Designing a minibinder against CinA

The target is competence/damage-inducible protein CinA from Atopobiaceae, possibly a single domain of it.

Target sequence: MFSEEVLKEAQSVISDALASGITVASAESCTGGLVAGALTAISGSSSVLKGSVVSYTIEIKQKVLGVSKDIFDEPSLGAVSEPCAAQMASGVRDVIGSDIAVSVTGIAGPTGEEPGKPVGTVWFGINSKNFTHTVCKHFSGNREQVREAAVLQALQLIHEAIVKA

Starting binder sequence: NEELKEILEIVEGLFEIVKNYKLSEEVIEEIKEILEIISDILNKYYIDLNKEEAKLRKKVFYYIAMVYWLLQKQEKKLKQ

Predicted starting complex, target first:
């Protein structure tokens, strides 16, 4: 189901989170729950992953995660944007009550690109009580490859946040 | 920030190249590698920016995205 690389990173997240007593959550769009899936593939994950929200539509990003309507009204922003990823991460951290949260929103393809948002564009948010960071990546490959690369990046961001805590 | 201004000049230059020239697969991949390095720098080191630096960072990401978009259009033509 998941590559060896993804499972190794998920294992590292679970191990270090357990050692530090840190809980996590995810807000997912283009990854469709795969970040949570990778974490739950690891034994002991129930003490680490508190929950996740798959906010696939704009309505759910607003209603469940509290992403501001203004982001979706602004033509240069929208669902695949830096502020959307930031608010998805803080929103899911608040709703779930975790120490750390990651968000993933992007264009996995094969279609859905816009000027300035090519297929493979993925924004990530990482949020804790101490900080909010955003990351943008442009992954190559087909829909499956983009989704898997996004899962790996999200796990790496969680892991970095745990280590810095 | 002089470093952000230099990075902006680099991505603006890449944008002009990709906009004006038909590129081989090899050159397209080389440009993608450059964009990935620049993105990694922005993602890792340009955090907690003042207002002017944040504007520059946004502009760099804008050009990165535009170059990727143009490269994808050229890639589709090469595969036809």
């Amino acid at each position: 189901m998941f590559s060896e690389e993804v499972l190794k990173e998920a294992q590292s997240v679970i191990s270090d989170a357990l050692a530090s007593g840190i809980t996590v959550a995810s807000a997912e769009s283009c990854t469709g729950g795969l970040v949570a899936g990778a974490l739950t593939a690891i034994s002991g994950s129930s003490s680490v992953l508190k929950g996740s929200v798959v906010s696939y539509t704009i309505e759910i990003k607003q209603k469940v995660l509290g992403v501001s309507k203004d982001i979706f009204d602004e033509p240069s922003l929208g669902a695949v944007s830096e502020p959307c990823a930031a608010q998805m991460a803080s929103g899911v951290r608040d709703v779930i009550g975790s120490d750390i949260a990651v968000s993933v929103t992007g264009i996995a393809g094969p279609t859905g690109e816009e000027p300035g948002k090519p297929v493979g564009t993925v924004w990530f948010g990482i949020n804790s009580k101490n900080f909010t960071h955003t990351v943008c990546k442009h992954f190559s490959g087909n829909r499956e490859q983009v989704r898997e690369a996004a899962v790996l990046q999200a796990l790496q961001l969680i892991h970095e946040a745990i280590v810095k805590a | 920030n002089e470093e952000l201004k230099e990075i902006l000049e680099i991505v603006e230059g890449l944008f002009e190249i990709v906009k004006n020239y038909k590129l081989s697969e090899e050159v397209i991949e080389e440009i993608k590698e450059i964009l990935e390095i620049i993105s990694d720098i922005l993602n890792k080191y340009y955090i907690d920016l003042n207002k002017e630096e944040a504007k520059l960072r946004k502009k760099v990401f804008y050009y990165i995205a535009m170059v990727y978009w143009l490269l994808q259009k050229q890639e589709k033509k090469l595969k036809q």

All structures and binding effects here are predicted by computation, and none has been measured in a laboratory.

Is there any binding benefit from W69L? None: it is predicted to be a major liability. Trp69, in the binder's third helix, lies against the target's Glu114, Pro115 and Pro118, whereas the leucine mutant cannot be placed reliably. Prolines pair well with flat aromatic rings, which leucine lacks, and that may explain the loss.

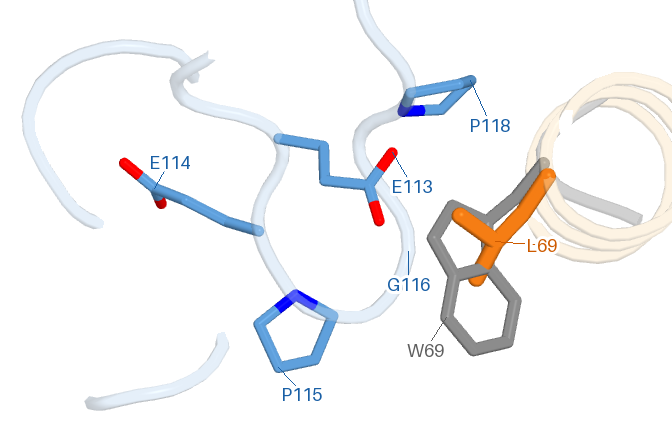
W69L beside target Glu114, Pro115 and Pro118, with the old side chain gray, the new one orange and the target's residues blue. Throughout, dashed lines are the polar contacts of just the one model drawn; the discussion ignores those that don't recur across predictions.

Does W69Y improve complementarity with the target? Yes, predicted binding improves. Tyrosine meets the same three target residues as tryptophan, so the contacts alone do not explain the gain, though the smaller ring may fit this loop better. This mutant becomes the current lead.

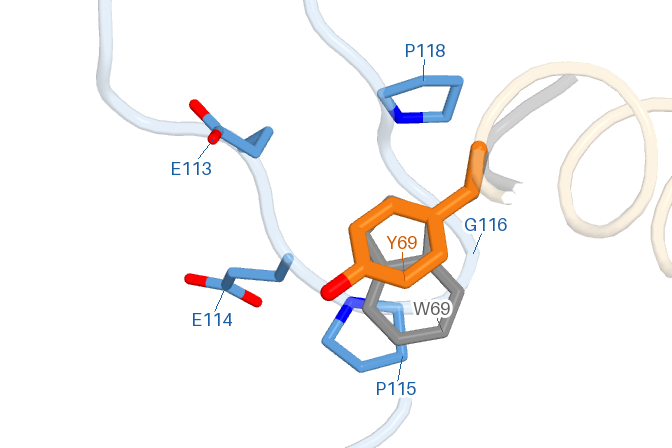
W69Y and the target's Glu114, Pro115 and Pro118.

What does R57Q+Y68Q+Q72M+K76R do to complex formation? It is predicted to be strongly disfavoured, with no trustworthy binding arrangement. In the current lead's third helix, Arg57 and Lys76 form salt bridges with target Glu82 and Glu113. Binder Tyr68 rests against target Pro118 and His138, and binder Gln72 hydrogen-bonds to the backbone of target Val119. Removing a charge, a ring and an amide together leaves several suspects.

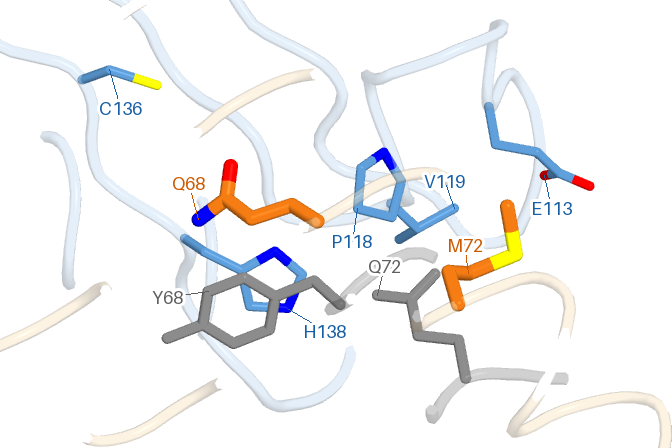
Y68Q and Q72M near target Pro118, Val119 and His138.

So if we introduce F61R, does binding go down? Yes, it is predicted to drop sharply. Phe61, also in the binder's third helix, covers target Trp123 and Cys136, and the mutant yields no dependable complex. A flexible, charged side chain seems a poor replacement on this nonpolar patch, at least with these neighbours.

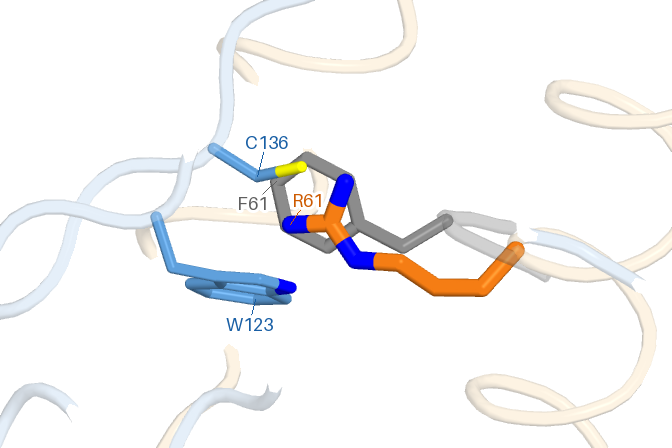
F61R facing target Trp123 and Cys136.

Should N43H+R57I be considered a downgrade from the current lead? Yes, a large predicted downgrade, and its position on the target is uncertain. Asn43, in the binder's second helix, touches target Val135 and hydrogen-bonds to His133 and the Cys136 backbone. Histidine may not match the amide's geometry along this strand, and isoleucine cannot keep binder Arg57's salt bridge to target Glu82. Either could be responsible.

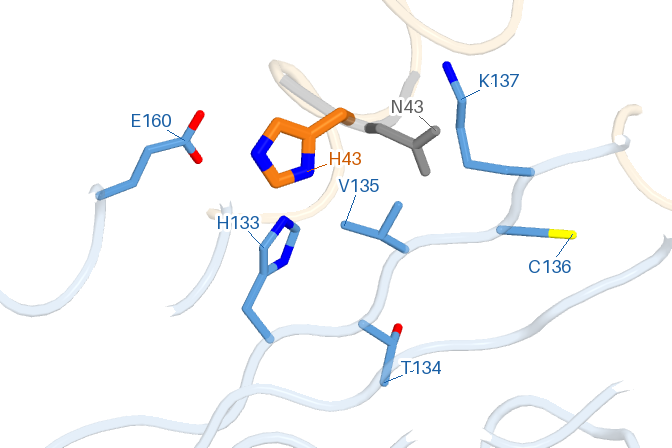
N43H, laid onto the earlier design's pose, beside target His133, Val135 and Cys136.

Does K32Y+F61L+Y68F+Y69V bring any benefit? No, it is a severe liability in the prediction, which settles on no clear complex. Binder Lys32 only grazes target Ser140, but the other three residues cover the target's Trp123, His138 and loop prolines. Two of those three rings disappear, a plausible cause, although no substitution is isolated.

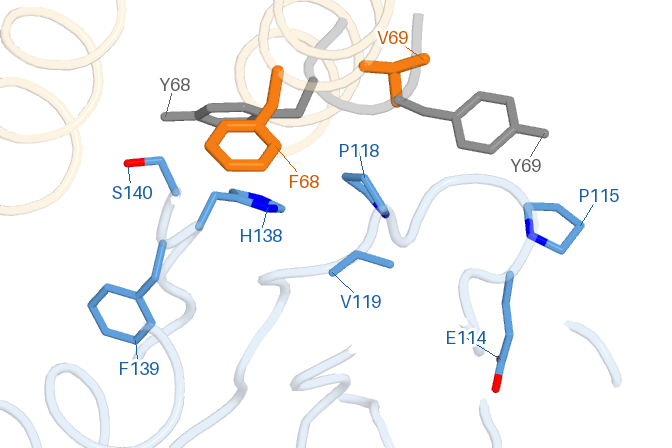
Y68F and Y69V near target Pro115, Pro118 and His138.

Does M66Y make a better fit with the target? No, modelled binding worsens. Met66 in the binder's third helix touches target Pro115, and tyrosine reaches Gly116 too. Elsewhere, binder Tyr46 gains contact with target His133 and a hydrogen bond to Lys164. These additions do not account for the result: more contact need not mean a better design.

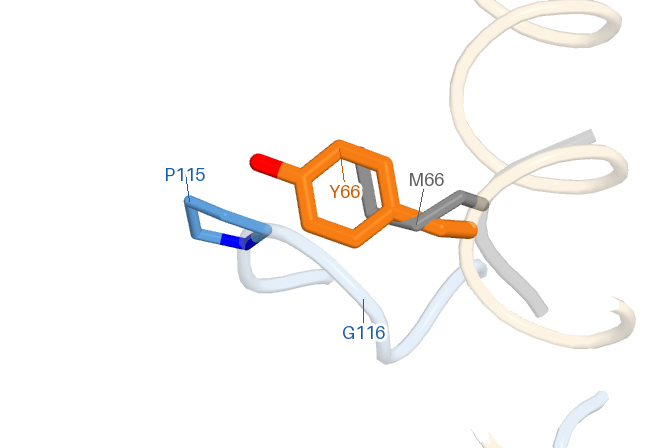
M66Y next to target Pro115 and Gly116.

How would complex formation respond to R57K+Y69H? It is predicted to suffer greatly, leaving no credible placement. Both substitutions look conservative. Yet lysine may not reproduce binder Arg57's geometry against target Glu82, and histidine offers the target's prolines a smaller, more polar ring than Tyr69. We cannot separate the two effects.

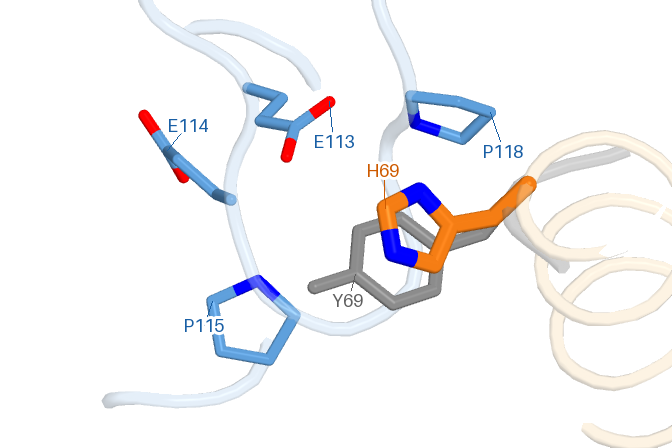
Y69H alongside target Glu114, Pro115 and Pro118.

If we introduce Y68W, does binding fall? No, it is expected to rise. Tryptophan keeps tyrosine's contacts with target Pro118 and His138, while binder Gln72 loses touch with Pro118. The broader ring may cover this spot better, but no new partner explains the gain. Trp68 is carried into the current lead.

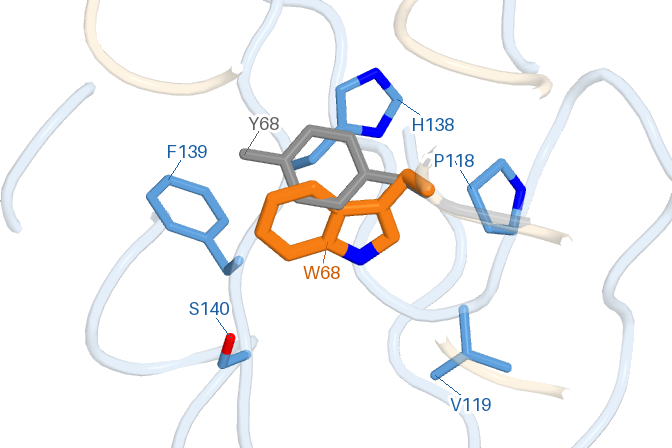
Y68W against target Pro118 and His138.

Is I47Y+Y69W a step down from the current lead? Yes, the prediction is a downgrade. In a binder loop, position 47 trades contact with target His133 for Phe131 and Thr132, hydrogen-bonding to the latter's backbone, and binder Tyr46 settles against that strand. Meanwhile, binder Trp69 hydrogen-bonds to target Glu113 and keeps Pro118 but loses Glu114 and Pro115, and binder Met66 also leaves Pro115. Poorer coverage of this target loop may outweigh the additions.

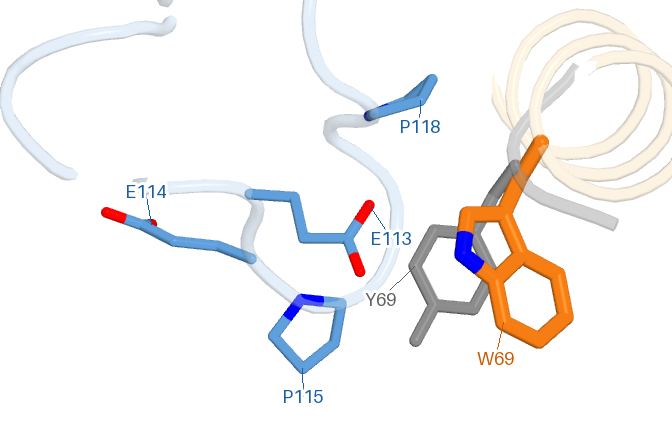
Y69W with target Glu113, Glu114, Pro115 and Pro118.

Is anything gained from K32L+E36H+R57H+A65H? No, it carries a heavy predicted penalty, and no convincing complex emerges. Binder Lys32 and Glu36 only brush target Ser140 and His138, making them less likely culprits. Histidine at 57 probably forfeits the salt bridge to target Glu82, and at 65 it may crowd target Gly116, where alanine sat. The blame cannot be assigned.

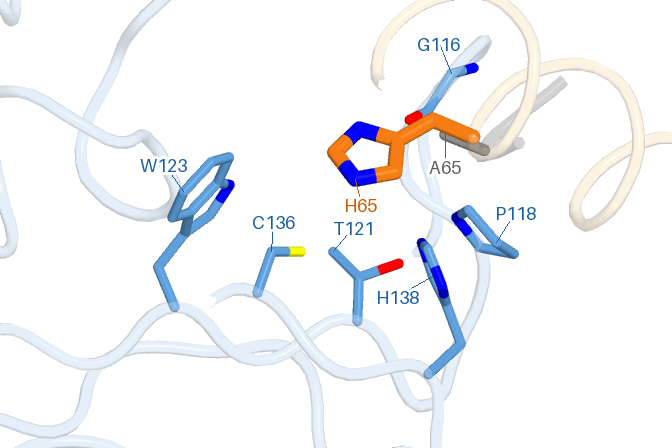
A65H near target Gly116, Trp123 and His138.

Does Y69W alone improve complementarity? No, computed binding weakens. In the current lead, Tyr69 touches target Glu113, Glu114, Pro115 and Pro118, while tryptophan retains only the prolines. This substitution could therefore account for the setback with I47Y+Y69W, and tyrosine is now preferred in two backgrounds.

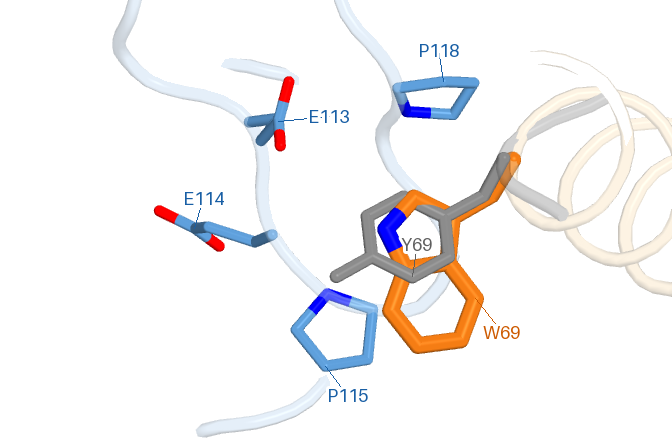
Y69W beside target Glu113, Glu114, Pro115 and Pro118.

What should we expect of Y46P+I47Y+A65N+K76R? Complex formation is predicted to be favoured. In the binder's loop, Tyr46 had no steady contact, and proline just skims target His133. Binder Tyr47 leaves isoleucine's place at His133 to span target Glu82, Ala86, Thr132 and Thr134. Binder Asn65 keeps alanine's contact with target Gly116 and adds a hydrogen bond to His138, and binder Arg76 preserves the Glu113 salt bridge.

Elsewhere in the binder, Arg57 and Trp68 gain hydrogen bonds to target Thr134 and His138 respectively, Met66 shifts from target Pro115 to Gly116, and Tyr69 loses target Glu113. Wider coverage and new polar pairings probably help, but the credit is shared. All four substitutions join the current lead.

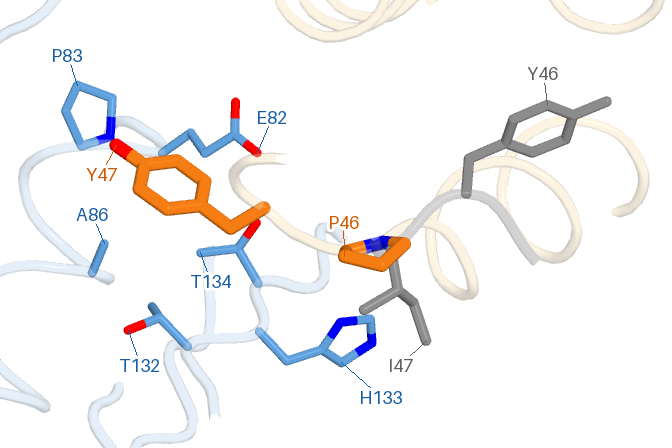
I47Y and Y46P, with the old binder laid onto the new pose, near target Glu82, Ala86, Thr132, His133 and Thr134.

So with F61R+W68F, does binding go down? No, it goes up in the prediction, and this becomes the current lead. Binder Arg61 lies against target Trp123 and Cys136 as phenylalanine did. Binder Phe68 still touches target His138 but gives up tryptophan's hydrogen bond to it and the Pro118 contact. Binder Ser39 gains a hydrogen bond to the target's Cys136 backbone and binder Met66 regains target Pro115, while binder Arg57 loses its bonds to target Thr134.

Recall that F61R alone fared very badly in an earlier background. Arginine can stack against tryptophan, but here it apparently depends on Phe68 or the other intervening substitutions, and the contacts do not say which.

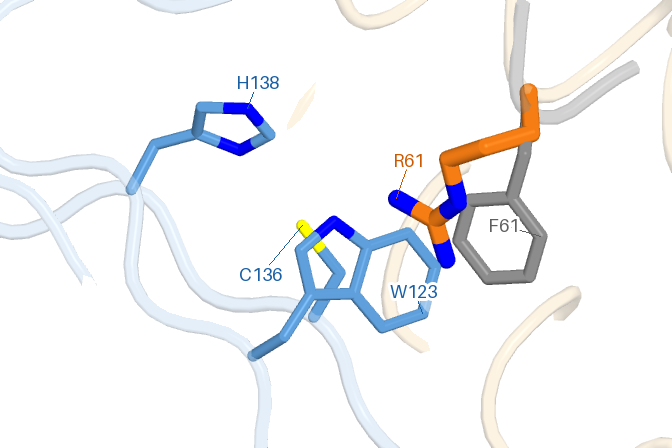
F61R with target Trp123, Cys136 and His138.

Would Y47H count as a downgrade? Yes, it is a predicted downgrade. Histidine in the binder's loop hydrogen-bonds to target Glu82 and Thr134 and touches His133, but loses tyrosine's contacts with Ala86 and Thr132. The new bonds apparently do not make up for the larger ring's reach between the target's helix and strand.

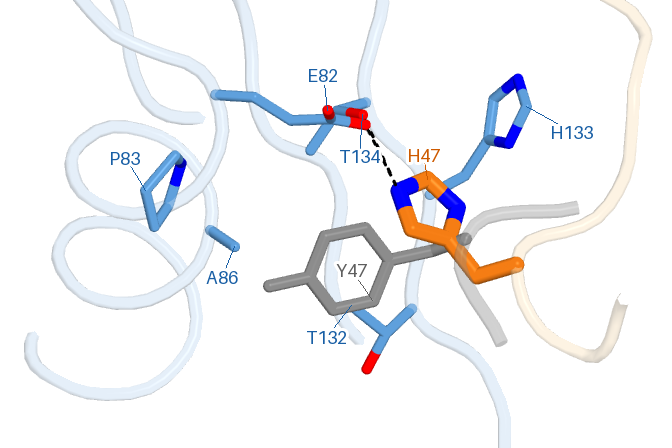
Y47H among target Glu82, Ala86, Thr132, His133 and Thr134.

The best design overall is thus the F61R+W68F mutant, which differs from the start by Y46P+I47Y+F61R+A65N+Y68F+W69Y+K76R. It is predicted to bind far better than the starting binder, with a confidently modelled interface.

Final binder sequence: NEELKEILEIVEGLFEIVKNYKLSEEVIEEIKEILEIISDILNKYPYDLNKEEAKLRKKVRYYINMVFYLLQKQERKLKQ

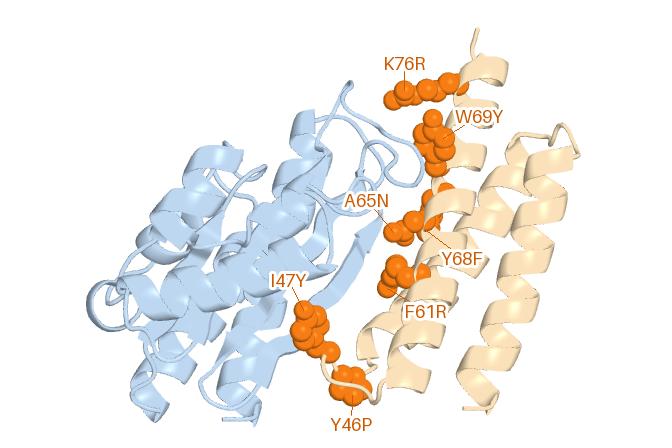
The whole final complex, with the target pale blue, the binder pale orange and the side chains that differ from the start as orange spheres.

What, then, does this target want? The predictions favour an aromatic ring at binder position 69 against the target's proline-rich loop, with tyrosine ahead of tryptophan. They favour tyrosine over histidine at binder 47, and a ring at binder 68 beside target His138. Binder 61 covers target Trp123 and Cys136, with phenylalanine or, in the final setting, arginine.

The favoured design also holds the target through polar side chains. Binder Ser39 and Asn43 bond to the backbone of target Cys136, binder Gln72 to that of target Val119, and binder Asn65 to target His138. Binder Asp40, Arg57 and Arg76 form salt bridges with target Lys137, Glu82 and Glu113 respectively. None of these was tested alone.

The predictions argue against leucine at binder 69 and tyrosine at 66. They also suggest leaving binder Arg57 in place, since every mutant replacing it fared far worse, though always with other substitutions. Above all, they favour judging each substitution among its neighbours, rather than by the contacts it adds.